An antibody approaching this site has to cover nonpolar side chains on helices and strands while accommodating the acidic groups and exposed backbone among them. The target is an acyl-CoA thioesterase from Ignavibacteria, possibly a single domain of it. All structures and binding effects described here are computed, not measured.

Target sequence: MDTELTSLTPFEMIIPVEQEHIDQLNHVGNLIYVKWIQEAAINHWMTCAEPHLTETIAFVIARHEIDYKYSAKLGDTVVVKTWVGKTRKHLFERYTTIYRQSDSRVFVEALSLWCPIDIKTLSPMRPTEELISNWSVE

Starting antibody Fv: VH: QVQLQQPGAELVKPGASVKLSCKASGYSLFGFIFNWVKQRPGQGLEWIGNIIPLYDILHYNEKFKNKATLTVDTSSSTAYMQLSSLTSDDSAVYYCANGSIPFKYWGQGTLVTVSA VL: DIVMTQAAPSVPVTPGESVSISCRSSKSLVNSSGINDLYWFLQRPGQSPQLLIYRASNRASGVPDRFSGSGSGTAFTLRISRVEAEDVGVYYCLQSYDLRLTFGAGTKLELK

Here is the predicted structure of the unmutated complex.
């Protein structure tokens, strides 16, 4: 019997570092990490949420708090691991760690606050019980 | 309920560019991933790339990264793909597809013919 | 990129019979949340592709229950029970596991 909660299970993307990610200092640029944090969150939502949720609800970013711990470079393969946290009123916490696949060297740790919006009106919405129970740890 | 409207055909000259449109009706663009797909006559489907309008995030098939440019105009609910430096190899039907379940909705396709 | 292989380029079938169409990936399509990121499409002659199955086994809205998807990891099957004339066309699988999506080459379903 499968007891795993897919929406609460940490989600991972595996990304080889390529030349397009590299800045003039021969390391992954800081804005690339922001892109990866957002892509992981979006992919987690779009691939794991029930269709009735993704048809009516989108998330927009309200805040990123990012610690840049070490630099990734060409030839590295990174794992972007992301998982949900608690709800702060109408904002959903999300944590992300980006690390090297080969030795687990952490490059980035982040906390993001995401705001649910109604897709039809594009206005912030009050989270439903279903959204909180499946996409937040309380 | 969702409709994706594409022009039926475009006739273009080699070396030129063409900008293909895909107009969505029936809902907002912000919750969807827009995909573009190429199909040469008698051939299979080939994924070109996608755009996630809410976040302006783009992914391209490596084969098309220097051929195709994807954009969206949210005010008109229209996704665009520009194809540059056209050759006869670019003659094909081009589909757009989207939806909260990716590829749930498809346009009717635009036949691009590249001829001198 | 992940290679998607549909070994049979065509499959003949008699109306009313059942058929299975296979698709294999060069890499497991099970994401970290246990979901198989595999899709099945039908393209009927002269038409746009139509989504049949998402996430390996979920039937899209409006798709008859004679269509079913199964499999996990690297091996996937689309089953069509009691084939009808309208089921003629080319069937494609697609992986969405990677940021760069790839289609299989297609399997044409033909009536005998």
């Amino acid at each position: 019997m499968d007891t795993e909660l897919t929406s609460l299970t940490p989600f991972e993307m595996i990304i080889p570092v390529e030349q397009e990610h590299i800045d003039q200092l021969n390391h992954v640029g800081n804005l690339i990490y922001v892109k990866w944090i957002q892509e992981a969150a979006i992919n987690h939502w779009m691939t794991c949420a029930e269709p009735h949720l993704t048809e009516t609800i989108a998330f927009v970013i309200a805040r990123h708090e990012i610690d840049y711990k070490y630099s990734a470079k060409l030839g590295d393969t990174v794992v972007v691991k992301t998982w949900v946290g608690k709800t702060r009123k109408h904002l959903f916490e999300r944590y992300t760690t980006i690390y090297r696949q080969s030795d687990s060297r952490v490059f980035v740790e982040a906390l993001s606050l995401w705001c649910p919006i109604d897709i039809k009106t594009l206005s912030p919405m009050r989270p439903t019980e279903e959204l909180i129970s499946n996409w937040s740890v309380e | 309920q969702v409709q994706l409207q594409q022009p039926g055909a475009e006739l273009v000259k080699p070396g030129a560019s063409v900008k293909l449109s895909c107009k969505a009706s029936g809902y907002s663009l912000f919750g969807f991933i827009f995909n573009w797909v190429k199909q040469r006559p008698g051939q299979g489907l080939e994924w070109i790339g996608n755009i996630i309008p809410l976040y302006d995030i783009l992914h391209y098939n490596e084969k098309f990264k220097n051929k195709a440019t994807l954009t969206v105009d949210t005010s008109s609910s229209t996704a665009y793909m520009q194809l540059s430096s056209l050759t006869s190899d670019d003659s094909a039907v081009y589909y757009c597809a989207n939806g909260s379940i990716p590829f749930k909705y498809w346009g009717q396709g635009t036949l691009v013919t590249v001829s001198a | 990129d992940i290679v998607m292989t549909q070994a049979a380029p065509s499959v003949p079938v008699t109306p009313g019979e059942s058929v299975s169409i296979s698709c294999r990936s060069s890499k497991s399509l099970v994401n970290s949340s246990g979901i198989n990121d595999l899709y099945w499409f039908l393209q009927r002659p002269g038409q746009s592709p139509q989504l049949l199955i998402y996430r390996a086994s979920n039937r899209a809205s409006g798709v008859p229950d004679r269509f079913s998807g199964s499999g996990s990891g690297t091996a996937f099957t689309l089953r069509i029970s009691r084939v009808e004339a309208e089921d003629v066309g080319v069937y494609y699988c697609l992986q969405s596991y990677d940021l760069r999506l790839t289609f299989g080459a297609g399997t044409k379903l033909e009536l005998k």

Antibody residues are marked HC (heavy chain) or LC (light chain), and unmarked residues belong to the target. Numbering runs sequentially along each chain. Each variant is built on, and compared with, the best design so far.

We begin with HC Phe30→Ile/HC Gly31→Ala/LC Ser32→Thr. The phenylalanine rests on Leu122, the glycine grazes Met46, Thr54 and Ile119, and the serine lies against Phe11 and Glu12, hydrogen bonding to the backbone of Pro10 and Glu12. The combination is expected to help and becomes the best design so far. The isoleucine keeps Leu122, the threonine keeps the backbone bonds, and both the alanine and HC Phe32 now meet Ile119. Better coverage of that nonpolar residue may contribute, though no mutation can be credited alone.

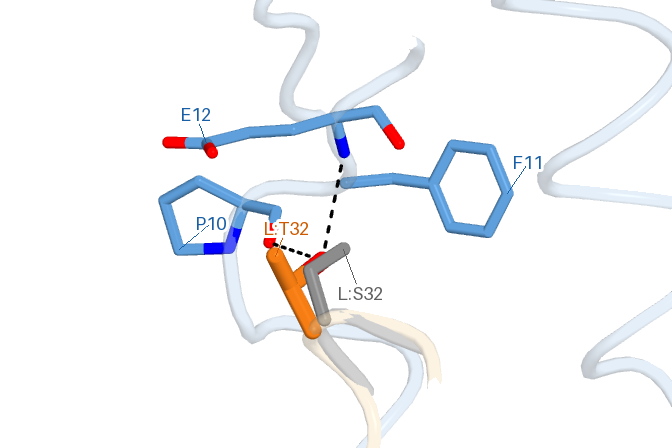
LC Ser32→Thr beside Pro10, Phe11 and Glu12, with the old side chain gray, the new one orange and target residues blue. Here and below, any dashes link polar atoms that lie close in one sampled model; the text counts only contacts that most of the models share.

HC Ser28→Gly/HC Ala31→Leu/HC Tyr55→Phe alters a serine at the edge of the interface, the alanine on Ile119, and a tyrosine that contacts Ile42 and Phe59 and hydrogen bonds to the latter's backbone. This is expected to hurt. Phenylalanine still reaches Ile42 but has no hydroxyl for the bond, while leucine shifts to Leu122, which HC Ile30 loses. Either change could be costly.

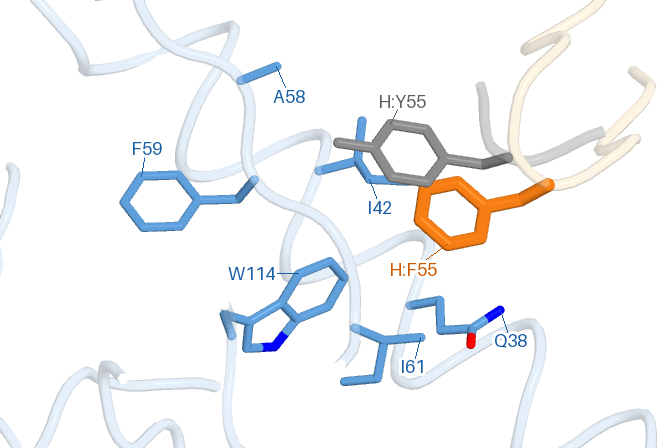
HC Tyr55→Phe with Gln38, Ile42, Phe59 and Trp114.

HC Tyr55→Arg/LC Ser33→Thr/LC Arg100→Lys replaces the same tyrosine, a serine bonded to the Thr6 backbone, and an arginine salt-bridged to Glu18. Together they are expected to hurt badly. The new arginine only skims the tyrosine's site, the lysine finds no steady partner, and the threonine trades a hydrogen bond for packing. A flexible, charged chain is probably a poor substitute for a ring beside Ile42.

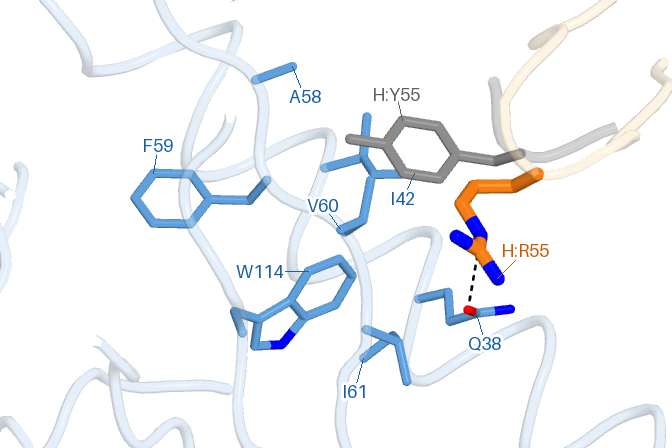
HC Tyr55→Arg near Gln38, Ile42, Val60 and Ile61.

In LC Leu29→Val/LC Ile35→Val/LC Asp37→Ser, the leucine has no steady target contact, the isoleucine sits on Thr47 and Cys48, and the aspartate brushes Thr47. Little difference is expected, so the variant is set aside. LC Val35 touches Thr6 and Thr47, apparently exchanging one modest contact for another.

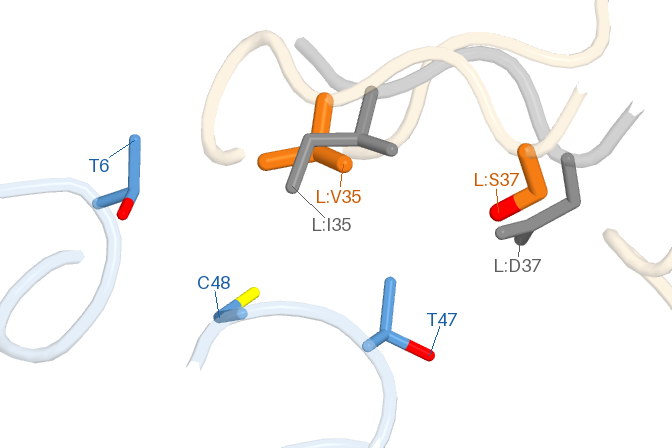
LC Ile35→Val and LC Asp37→Ser beside Thr6, Thr47 and Cys48.

LC Asp37→Gln/LC Tyr54→Ala/LC Leu99→Lys changes that aspartate, a framework tyrosine grazing Pro51, and a leucine lying on Met13. The set is expected to hurt severely. No reliable pose emerges, so contacts cannot explain the result, although putting a charge against methionine is one plausible cost.

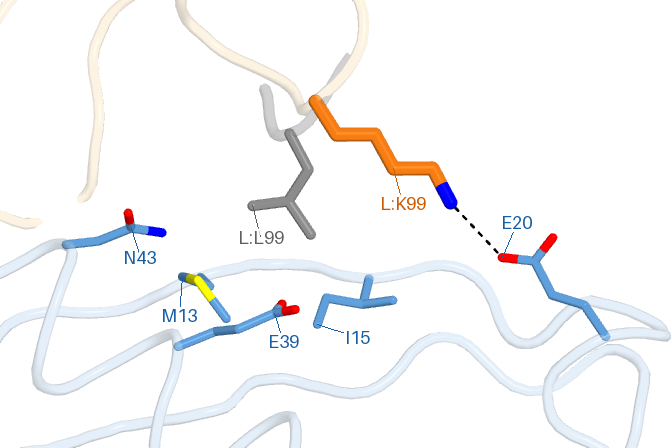
LC Leu99→Lys with Met13, Ile15, Glu39 and Asn43.

HC Ser28→Ala/HC Leu54→Ile/LC Leu99→Trp revisits the peripheral serine and the leucine on Met13, and changes a leucine covering Val60. These mutations are expected to hurt. Isoleucine keeps Val60, but tryptophan leaves Met13 to hydrogen bond with Asn43. The bond from HC His59 to Glu39 and the Glu18 salt bridge both vanish, suggesting that the bulky ring unsettles its surroundings.

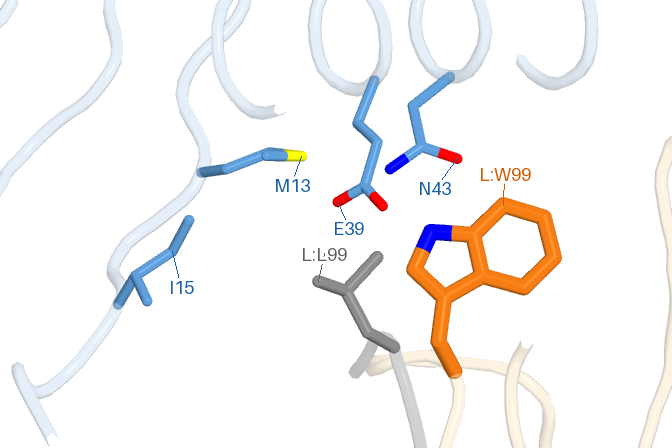
LC Leu99→Trp among Met13, Ile15, Glu39 and Asn43.

HC Phe32→Asp removes a ring lying against Glu55 and Ile119. On its own, it is expected to hurt. Aspartate makes no steady contact, and packing on Leu122 and Met13 is lost as well. A short carboxylate cannot cover Ile119 and is probably repelled by Glu55.

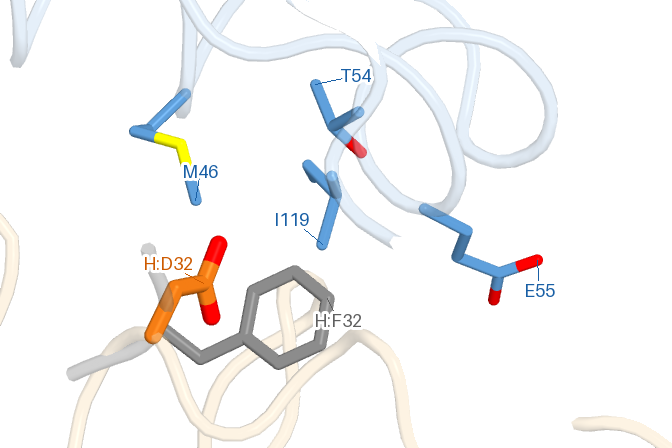
HC Phe32→Asp near Met46, Thr54, Glu55 and Ile119.

HC Leu54→Gln/HC His59→Phe/LC Ser33→Tyr replaces the residues that engage Val60, Glu39 and the Thr6 backbone, respectively. It is expected to hurt greatly, and the complex cannot be placed with confidence. The cause is uncertain, but phenylalanine cannot reproduce histidine's hydrogen bond, and glutamine is a polar cover for valine.

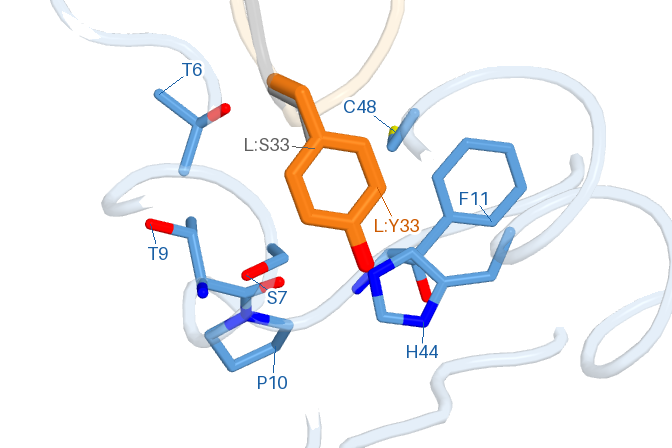
LC Ser33→Tyr laid onto the earlier design's pose, near Thr6, Thr9, Phe11 and Cys48.

HC Ile52→Trp enlarges a side chain that only just reaches Ile42 and Met46. Binding is expected to stay about the same, and the mutation is not kept. Tryptophan settles against both residues, so there seems to be room for a ring, yet added contact need not bring a gain.

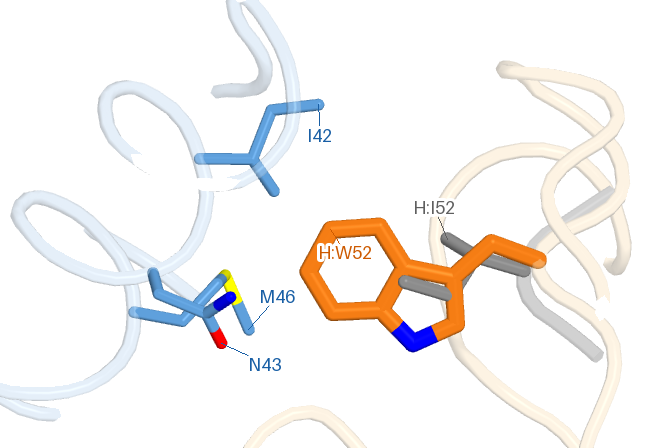
HC Ile52→Trp beside Ile42, Asn43 and Met46.

HC Ile101→Pro changes the residue resting on Pro51. It is expected to neither help nor hurt appreciably, and isoleucine stays. Proline holds the same contact and HC Ser100 gains hydrogen bonds to Thr54 and the Pro51 backbone, but light-chain contacts with Thr47, Met13 and Glu18 disappear. The gains and losses may cancel.

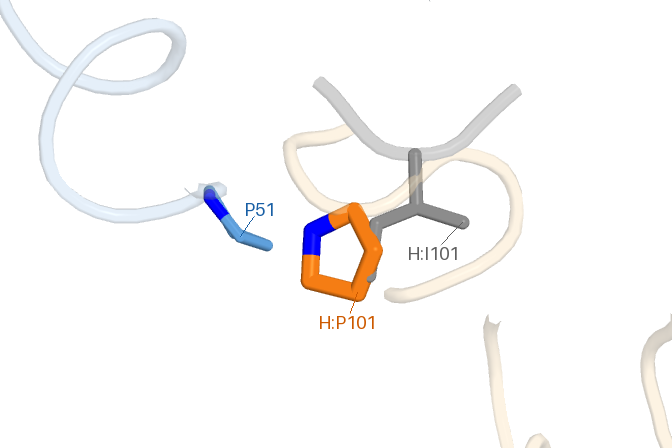
HC Ile101→Pro next to Pro51.

HC Ile101→Phe/LC Ile35→Phe/LC Arg100→Asn alters the contact with Pro51, the isoleucine on Thr47 and Cys48, and the partner of Glu18. This trio is expected to hurt considerably. The rings retain Pro51 and Cys48, but LC Phe35 misses Thr47 and the neutral asparagine cannot form a salt bridge. The added bulk apparently buys nothing to offset those losses.

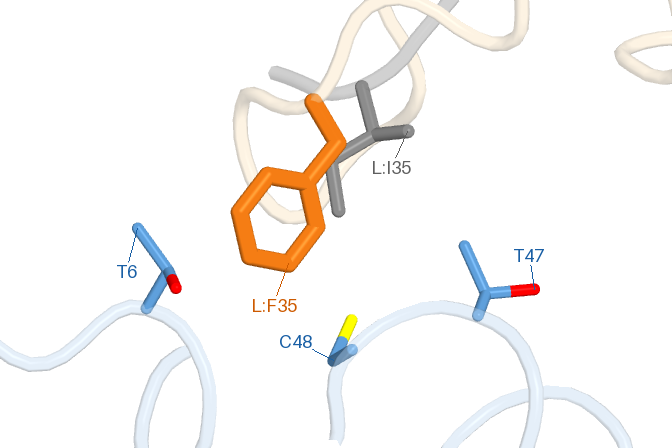
LC Ile35→Phe with Thr6, Thr47 and Cys48.

HC Ala31→Arg/HC Phe32→Met/HC Leu58→Pro replaces both residues covering Ile119, plus a leucine grazing Lys35. The change is expected to hurt badly. Arginine goes to Leu122, methionine keeps only Glu55, and packing on Val60 is lost. Uncovering Ile119 is a likely cost, and proline may also distort its loop.

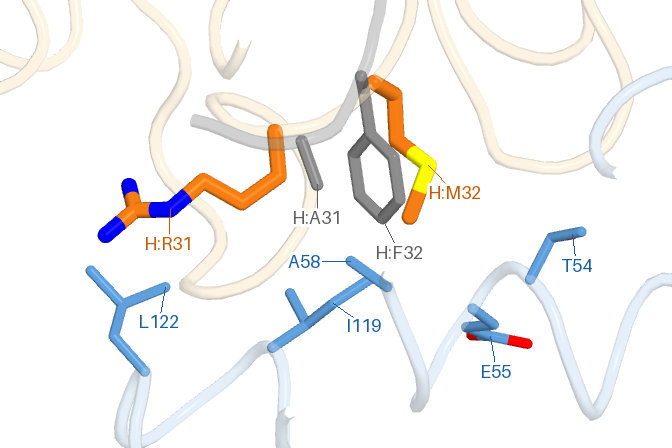
HC Phe32→Met and HC Ala31→Arg near Glu55, Ile119 and Leu122.

In HC Ala31→Pro/HC Ser100→Thr/LC Tyr97→Gly, the alanine touches Ile119, the serine lies on Thr54 and Glu55, and the tyrosine brushes Ile14. Predicted binding suffers sharply. Proline keeps Ile119 and threonine hydrogen bonds to Thr54, but HC Phe32 loses its hold on Glu55 and Ile119. Displacing that ring may outweigh the new bonds.

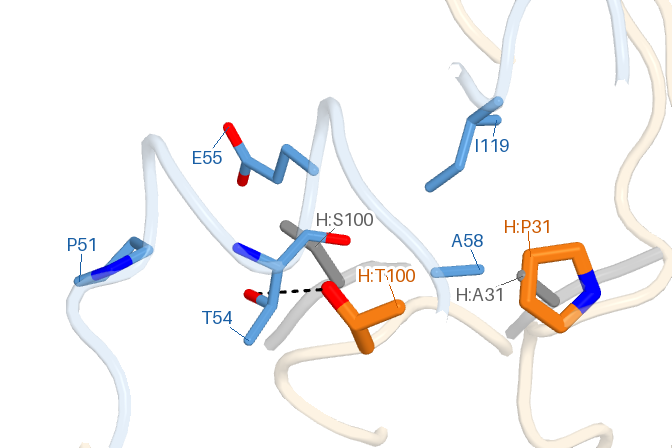
HC Ser100→Thr and HC Ala31→Pro with Thr54, Glu55, Ala58 and Ile119.

LC Ser33→Pro acts on the serine bonded to the Thr6 backbone. It is expected to help, and it joins the best design so far. The bond is gone, but the ring nestles against Thr6, Thr9, Phe11 and Cys48. Threonine also packed here, in a variant that fared poorly with other mutations present. Proline's compact fit and its restraint of the loop backbone may explain the gain.

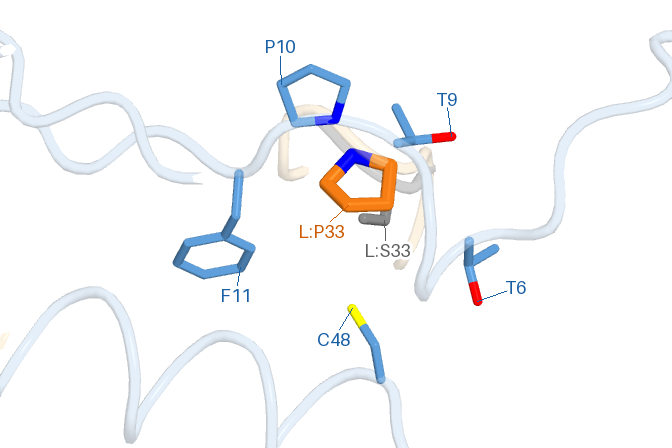
LC Ser33→Pro among Thr6, Thr9, Phe11 and Cys48.

HC Leu54→Phe/LC Asp37→Ser/LC Arg100→Lys changes the leucine on Val60, the aspartate near Thr47 and the arginine paired with Glu18. The variant is expected to hurt. Phenylalanine adds Ala58 and Ile117, but lysine again fails to hold Glu18, HC Phe32 leaves Ile119, and LC Arg55 loses its bond to the Met46 backbone. These losses probably exceed the benefit of wider packing.

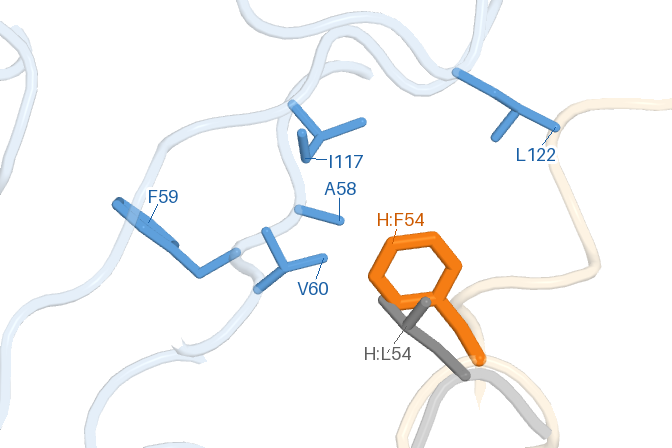
HC Leu54→Phe beside Ala58, Val60 and Ile117.

HC Ile52→Phe/HC Ile57→Phe/LC Asp37→Ser replaces an isoleucine grazing Ile42 and Met46, another lying on Glu39, and the same aspartate. The combination is expected to help and is kept. HC Phe52 covers Ile42 and Met46, HC Phe57 spans Gln38, Glu39 and Ile42, and the serine remains marginal. Broader coverage of this helix is a plausible reason, but tryptophan at HC 52 was neutral alone, and none of these mutations is tested separately.

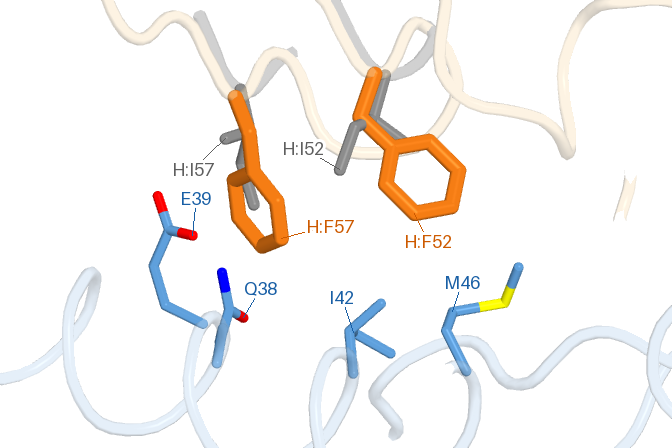
HC Ile57→Phe and HC Ile52→Phe with Gln38, Glu39, Ile42 and Met46.

This is the best design overall, predicted to bind far better than the start and with a confidently modelled interface. It carries HC Phe30→Ile/HC Gly31→Ala/HC Ile52→Phe/HC Ile57→Phe/LC Ser32→Thr/LC Ser33→Pro/LC Asp37→Ser.

Final sequence: VH: QVQLQQPGAELVKPGASVKLSCKASGYSLIAFIFNWVKQRPGQGLEWIGNIFPLYDFLHYNEKFKNKATLTVDTSSSTAYMQLSSLTSDDSAVYYCANGSIPFKYWGQGTLVTVSA VL: DIVMTQAAPSVPVTPGESVSISCRSSKSLVNTPGINSLYWFLQRPGQSPQLLIYRASNRASGVPDRFSGSGSGTAFTLRISRVEAEDVGVYYCLQSYDLRLTFGAGTKLELK

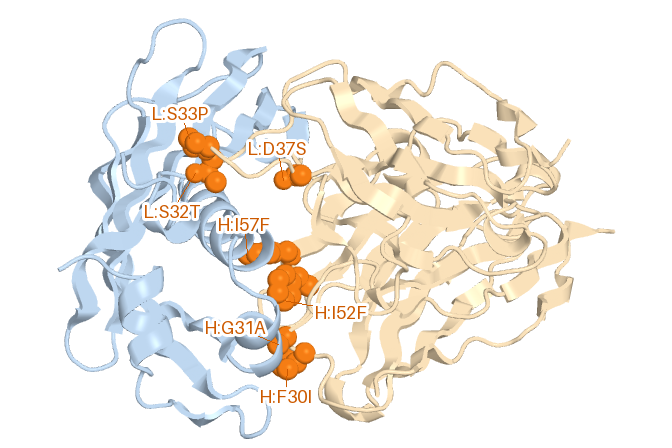
The whole final complex, with the target pale blue, the binder pale orange and side chains that differ from the start as orange spheres.

The predictions favor aromatic rings around Ile42 and Met46, with phenylalanines at HC 52 and 57 and a tyrosine at HC 55 that also bonds to the Phe59 backbone. Around Ile119 and Leu122, they favor isoleucine at HC 30, a small alanine at HC 31 and phenylalanine at HC 32. Leucines at HC 54 and LC 99 suit Val60 and Met13, and proline at LC 33 suits the surface near Thr9. The polar partners to preserve are HC His59 for Glu39, LC Arg100 for Glu18, and LC Asn31, LC Thr32 and LC Arg55 for exposed backbone.

They disfavor an acid at HC 32, charges in place of nonpolar contacts, and bulk that displaces neighboring residues. Only the proline at LC 33 and the phenylalanine at HC 32 are singled out by individual mutations, so the other preferences are more tentative.